# Mutational analysis of a minibinder against arginine decarboxylase AaxB

An arginine, long and positively charged, sat on a helix beside a β-strand at the binding site on the bacterial pyruvoyl-dependent arginine decarboxylase AaxB. A 94-residue minibinder was modelled against this surface. All structures and binding effects described here were computed, and none was measured.

Target sequence: MLFNTPDIYTLVSGISEGTSRLNAFDIAILNAGVGNTNLIKLSSILPPNTKFVNKIDYRRGSLVPIAYGSIVSDRKNETIAASVAIGITEEDGFGVIMEYSGVCTAEEARITVSKMAEDAIKHRKMVLKEIKSIAVEHKVENMGCAFCGVPMWYSEKL

Starting binder sequence: MEKLFEELKKLFSMENKAEQAKAAKSLFKKLKKQAEKIGDDSVPVKFSKKASTLKVGSFKLTHDKNGLWIYNKKTGISYIKSEEGFQELYDALN

Co-folded model of the target and the binder:
Amino acid sequence: MLFNTPDIYTLVSGISEGTSRLNAFDIAILNAGVGNTNLIKLSSILPPNTKFVNKIDYRRGSLVPIAYGSIVSDRKNETIAASVAIGITEEDGFGVIMEYSGVCTAEEARITVSKMAEDAIKHRKMVLKEIKSIAVEHKVENMGCAFCGVPMWYSEKL
Amino acid sequence: MEKLFEELKKLFSMENKAEQAKAAKSLFKKLKKQAEKIGDDSVPVKFSKKASTLKVGSFKLTHDKNGLWIYNKKTGISYIKSEEGFQELYDALN
Repeated sequence: MLFNTPDIYTLVSGISEGTSRLNAFDIAILNAGVGNTNLIKLSSILPPNTKFVNKIDYRRGSLVPIAYGSIVSDRKNETIAASVAIGITEEDGFGVIMEYSGVCTAEEARITVSKMAEDAIKHRKMVLKEIKSIAVEHKVENMGCAFCGVPMWYSEKL
Repeated sequence: MEKLFEELKKLFSMENKAEQAKAAKSLFKKLKKQAEKIGDDSVPVKFSKKASTLKVGSFKLTHDKNGLWIYNKKTGISYIKSEEGFQELYDALN
């Protein structure tokens, strides 16, 4: 199934209101551009030699390698946030992806998750080249979701 | 403008955060002046010394505890030391 390592990636986000917890998540990933795919959740590794792209257009039903964070809440007026950060190393673009989601603002999530990514590179005793991060927040109306992810793909399938 | 972007790249490469913060404030003032020449409504500009931020169009540059950031409001993506971040900001100002 995953016999090839992805060579491109992007960052996506989505927020939603839905009729149930799963419906809210479904709509959030639709709004993030990955909702008509099956998400194969990766733990934390951005492969070396990957290229950042602005957008990936997936065929419906694709099996999409992705690291992501999300939160669903039914507490009216609660501000929820999701975030991801990629700490990318100097050597060959190997990176570590962290996610942080919670009851907070997008700025709080962004700061926290970026520190987590920095720490992940430090723990590996590697040299951090750059961080890319995305965060989103949503004020819950009835059943809200916030989602951020690093979906990956294969340049040959574009 | 290219000279200011080279200064910004050097700033993002600084490891000493206190020196980076001092240099960031000076450079943000220079960038503010250059951005104001572009236009009024299409590239709104606001510098906050207290918050160590410069807002230029859809971009927000910030120096905080975690370093020096470029944020693009249109994409939601934040960058530290990223060539893509520099290029997006450069394109928006040129």

In the starting model, the binder's fifth strand paired with the target's strand, with backbone hydrogen bonds from binder Ser78 to target Ser133 and from binder Ile80 to target Ile131. Binder Trp69 rested against the arginine, target Arg110. Each mutant was made from, and compared with, the best design so far, called the reference. All mutations were in the binder.

## 1. Y79L and E84P

The Y79L/E84P mutant ranked far lower than the starting design. Tyr79, on the pairing strand, had packed against target Lys132. Glu84, in the third helix, had formed a salt bridge with that lysine and touched target Phe52. The mutant could not be placed reliably on the target. Proline removes the charge and can distort a helix, but its effect was not separable from the loss of the tyrosine ring.

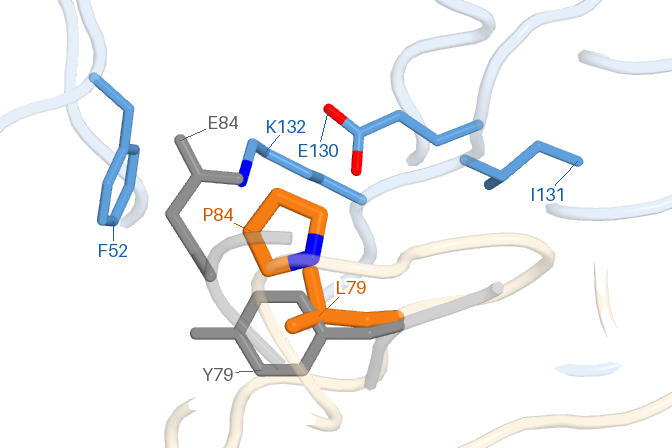
Y79L and E84P near target Phe52, Glu130, Ile131 and Lys132, with old side chains gray, new ones orange and target residues blue. Dashes in these pictures mark polar contacts in a single prediction; the text counts only contacts that most of the models share.

## 2. D64S and Y79R

Combining D64S with Y79R was expected to reduce affinity. Neither residue at position 64, in the third strand, made steady target contact. Arg79 still packed against target Lys132 and gained a salt bridge to target Glu130, while binder Glu84 lost contact with target Phe52. Repulsion between the new arginine and Lys132 may have outweighed the added bridge.

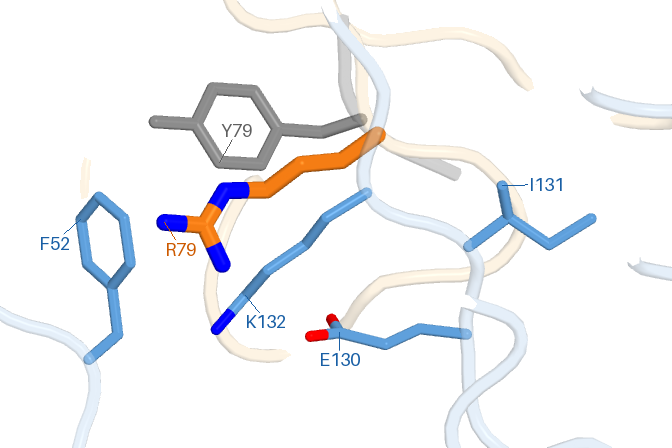
Y79R near target Phe52, Glu130, Ile131 and Lys132.

## 3. K81E and S82A

Together, K81E and S82A were predicted to destabilize the complex severely. In the loop after the pairing strand, Lys81 had only grazed target residues 128–130, whereas Ser82 had hydrogen-bonded to target Glu130. No dependable binding mode emerged. Alanine cannot make that side-chain bond, and Glu81 might be repelled by Glu130, so either mutation could have been responsible.

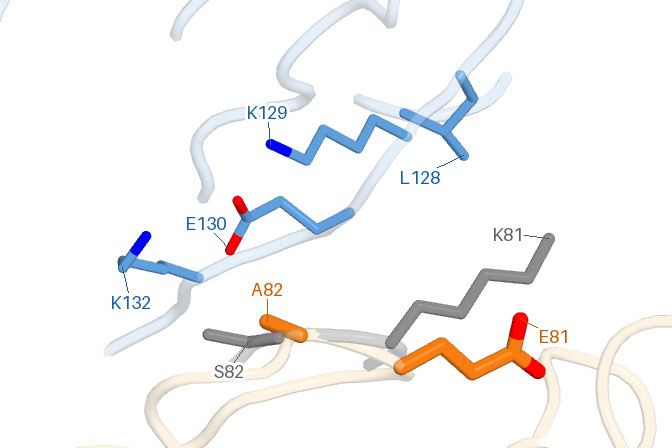
K81E and S82A laid onto the earlier design's pose, near target Leu128, Lys129, Glu130 and Lys132.

## 4. Y79D and E84M

The mutant carrying Y79D and E84M ranked far below the reference. Both original side chains had engaged target Lys132, and without them the binder's position became uncertain. Aspartate offers a complementary charge but little packing surface, and methionine cannot form a salt bridge. An acid at position 79 apparently did not make up for these losses.

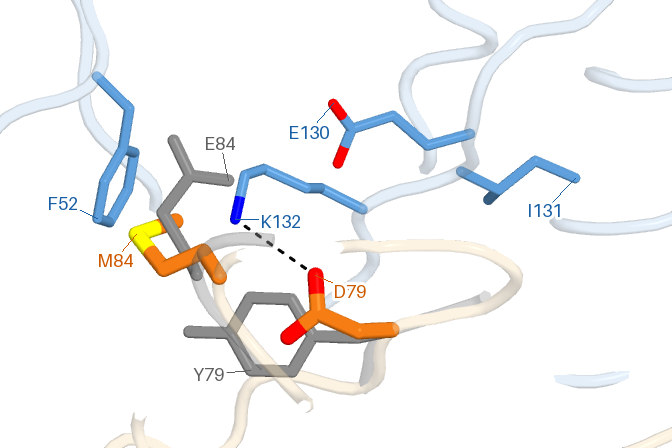
E84M and Y79D near target Phe52, Glu130, Ile131 and Lys132.

## 5. S52N and T62S

S52N with T62S was expected to enhance affinity, and this mutant became the reference. The two positions, in the second and third strands, had no steady target contact before or after mutation. However, binder Asp64 gained a salt bridge to target Arg110. A small adjustment of the binder's sheet may have brought the charges together.

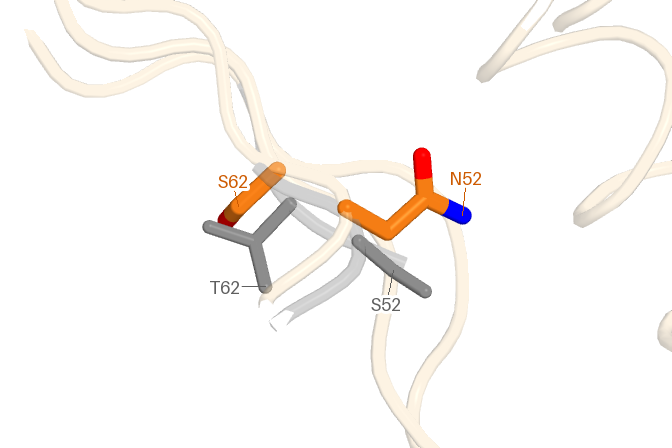
S52N and T62S, with no target residue close enough to be drawn.

## 6. Y79I and E88V

A large drop in rank followed Y79I and E88V. Tyr79 had lain against target Lys132, while Glu88, in the third helix, had only brushed target Phe52 and Asn54. The mutant's placement was unreliable. Isoleucine suits a strand but lacks tyrosine's reach and flat face, making it the likelier cause, although valine could also have weakened the helix.

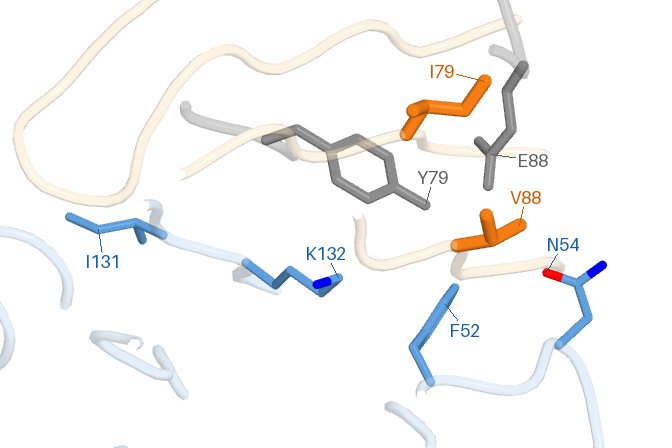
Y79I and E88V laid onto the earlier design's pose, near target Phe52, Asn54, Ile131 and Lys132.

## 7. N66G and E88R

N66G and E88R left the ranking essentially unchanged and were not retained. In a binder loop, Gly66 kept only a faint contact with target Ile111, where asparagine had also brushed Arg110 and Ser114. Arg88 gained a hydrogen bond to target Asn54, but binder Lys81 and Glu84 stopped packing against target Glu130 and Lys132, respectively. Gains and losses may have cancelled.

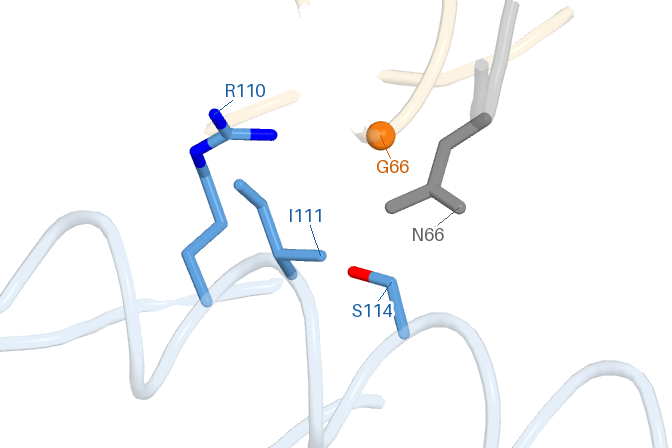
N66G near target Arg110, Ile111 and Ser114.

## 8. K81R and E84K

The K81R/E84K pair was predicted to destabilize the complex. Lys81 had packed against target Lys129 and Glu130, whereas Arg81 leaned on target Leu128. Lys84 kept the contact with target Phe52 but lost the packing and salt bridge with Lys132. The charge reversal also removed an acid from beside target Glu130, yet this relief seemingly did not offset the losses.

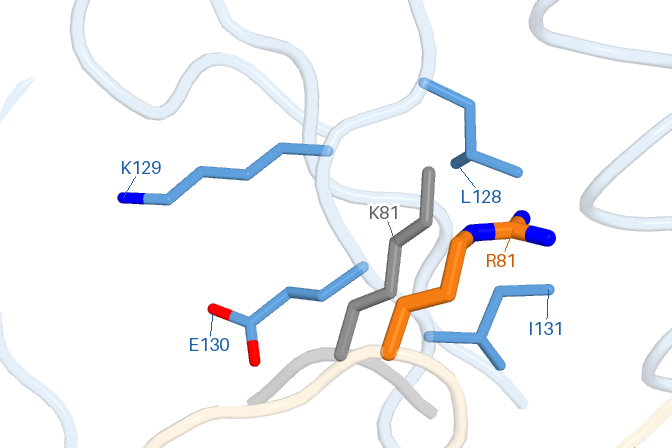
K81R near target Leu128, Lys129, Glu130 and Ile131.

## 9. V56I and K65E

With V56I and K65E, the binder ranked higher, and both mutations were carried forward. Position 56, in the second strand, remained without steady target contact. Glu65, in a loop, packed against target Ile111, which the lysine had scarcely reached. This closer fit, or a less positive surface near target Arg110, may have helped, although improved internal packing by Ile56 was also possible.

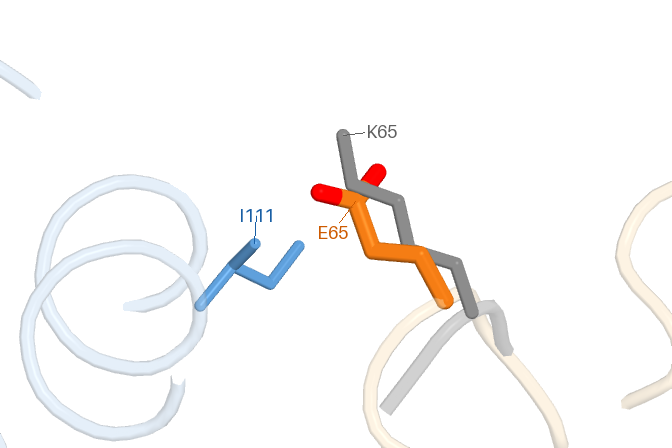
K65E beside target Ile111.

## 10. F5L and K32E

Introducing F5L and K32E was predicted to stabilize the complex, giving a new reference. These positions, in the first and second helices, made no steady target contact in either design. The interface contacts therefore did not explain the gain.

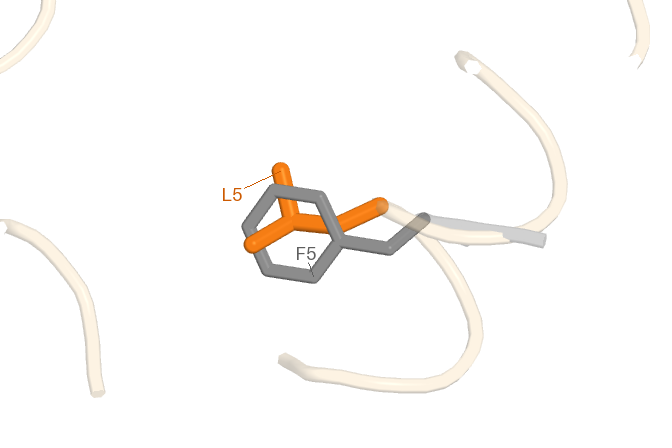
F5L, with no target residue close enough to be drawn.

## 11. I77M and Y79I

I77M and Y79I were expected to reduce affinity sharply. On the pairing strand, Ile77 had packed against target Leu11 and Phe52, and Tyr79 against target Lys132. As in mutant 6, which shared Y79I, no convincing complex was obtained. The recurrence pointed to position 79, leaving it unclear whether the more flexible methionine suited the hydrophobic patch.

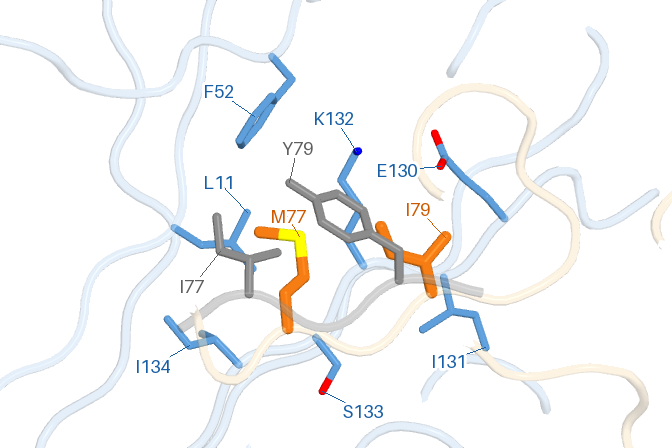
I77M and Y79I near target Leu11, Phe52 and the strand from Glu130 to Ile134.

## 12. I80T and S82E

The I80T/S82E mutant ranked much lower. Thr80 preserved the backbone pairing with target Ile131 and added a hydrogen bond to its backbone, but lost isoleucine's packing there. Glu82 made no steady contact, whereas serine had hydrogen-bonded to target Glu130. Binder Trp69 gained contact with Ile131, but the salt bridge from binder Glu84 to target Lys132 disappeared. Reduced hydrophobic contact and an acid where Glu130 had found a hydrogen-bond donor were both plausible causes.

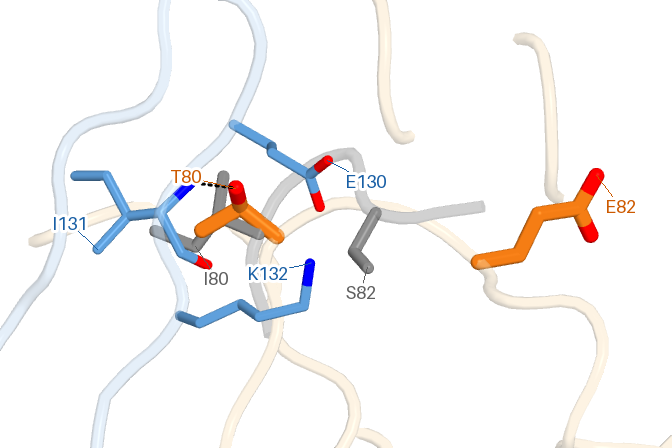
I80T and S82E near target Glu130, Ile131 and Lys132.

## 13. D64W and K81Q

Predicted affinity fell with D64W and K81Q. Trp64 packed against target Ile111 but gave up aspartate's salt bridge to Arg110, and Gln81 only skimmed target Glu130, against which lysine had packed. Binder Asn66 gained contacts with target Glu118 and Leu128, while binder Glu65 left Ile111 and Trp69 left Arg110 and Ser114. The bulky tryptophan may have displaced this part of the binder.

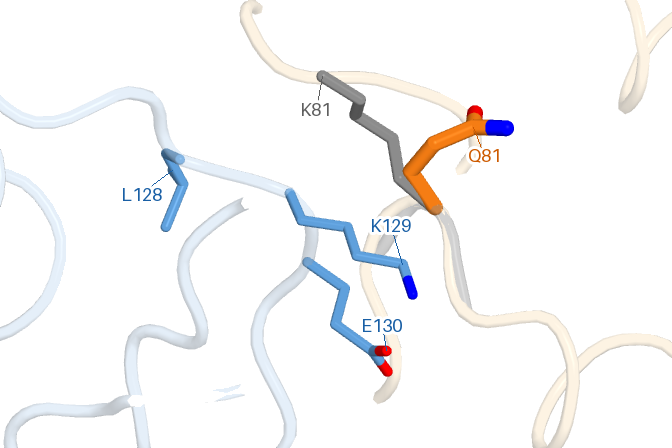
K81Q near target Leu128, Lys129 and Glu130.

## 14. Y71E and Q87K

Y71E and Q87K were expected to enhance affinity, and the mutant replaced the reference. Tyr71, in the fourth strand, had made no steady target contact, but Glu71 formed a salt bridge with target Arg110. Binder Asp64 gained packing against target Ile111, despite nearing Glu107, and binder Asn66 hydrogen-bonded to the Ile111 backbone. Position 87, in the third helix, still made no steady contact, so the new bridge was the likelier source of the gain.

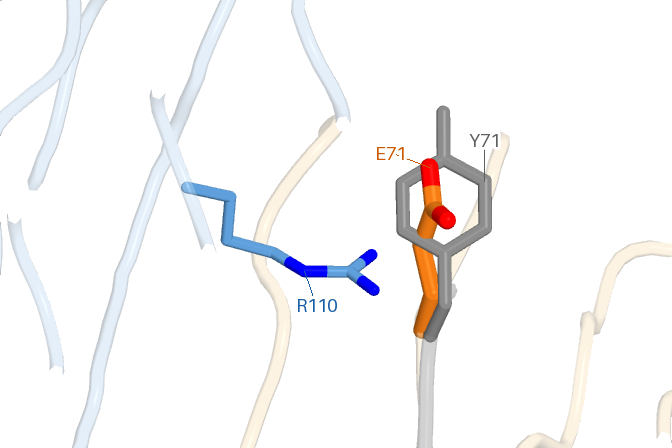
Y71E beside target Arg110.

## 15. E71F and S78L

The combination of E71F and S78L was predicted to destabilize the complex strongly and was discarded. Phe71 hardly reached target Arg110, and binder Asp64 also lost its salt bridge to that residue and its packing against target Ile111. Leu78 kept the backbone bond to target Ser133 and packed against Arg110. Hydrophobic contact thus appeared a poor substitute for charge pairing, though leucine may also have crowded the arginine.

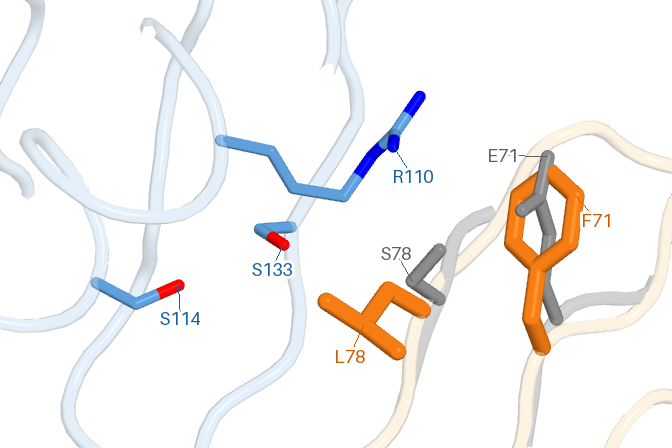
S78L and E71F near target Arg110, Ser114 and Ser133.

## Best design and target preferences

Mutant 14 was the best design, ranking far above the start with a confidently predicted interface. It carried F5L, K32E, S52N, V56I, T62S, K65E, Y71E and Q87K.

Final binder sequence: MEKLLEELKKLFSMENKAEQAKAAKSLFKKLEKQAEKIGDDSVPVKFSKKANTLKIGSFKLSHDENGLWIENKKTGISYIKSEEGFKELYDALN

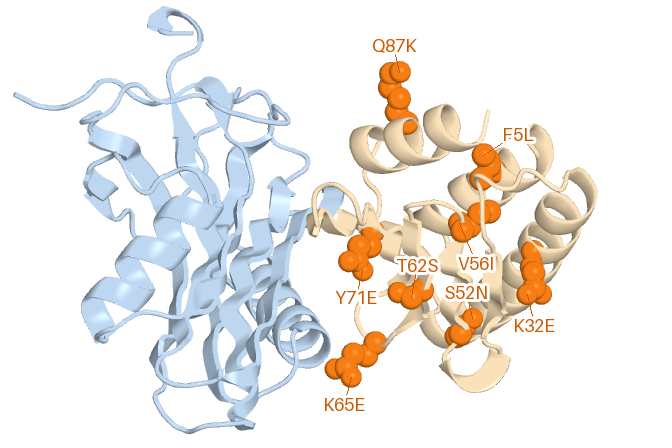
The final complex, with the target pale blue, the binder pale orange and side chains that differ from the start as orange spheres.

Because mutations came in pairs, preferences at single positions remained inferences. The predictions favored a binder strand paired with target Ile131 and Ser133, keeping a small residue at position 78 and hydrophobic side chains at 77 and 80 to meet target Leu11, Phe52 and Ile131. Target Lys132 was best served by an aromatic ring at binder position 79 and an acid at 84, and target Glu130 by binder Lys81 and a small hydrogen-bond donor at 82. On the target helix, the models favored acids at binder positions 64 and 71 around Arg110, with Trp69 packed alongside and Glu65 and Asn66 against Ile111.

The predictions disfavored replacing Tyr79, especially with shorter side chains, removing the acid at 84, introducing acids at 81 or 82, making position 80 polar, and trading the salt bridges to Arg110 for hydrophobic bulk.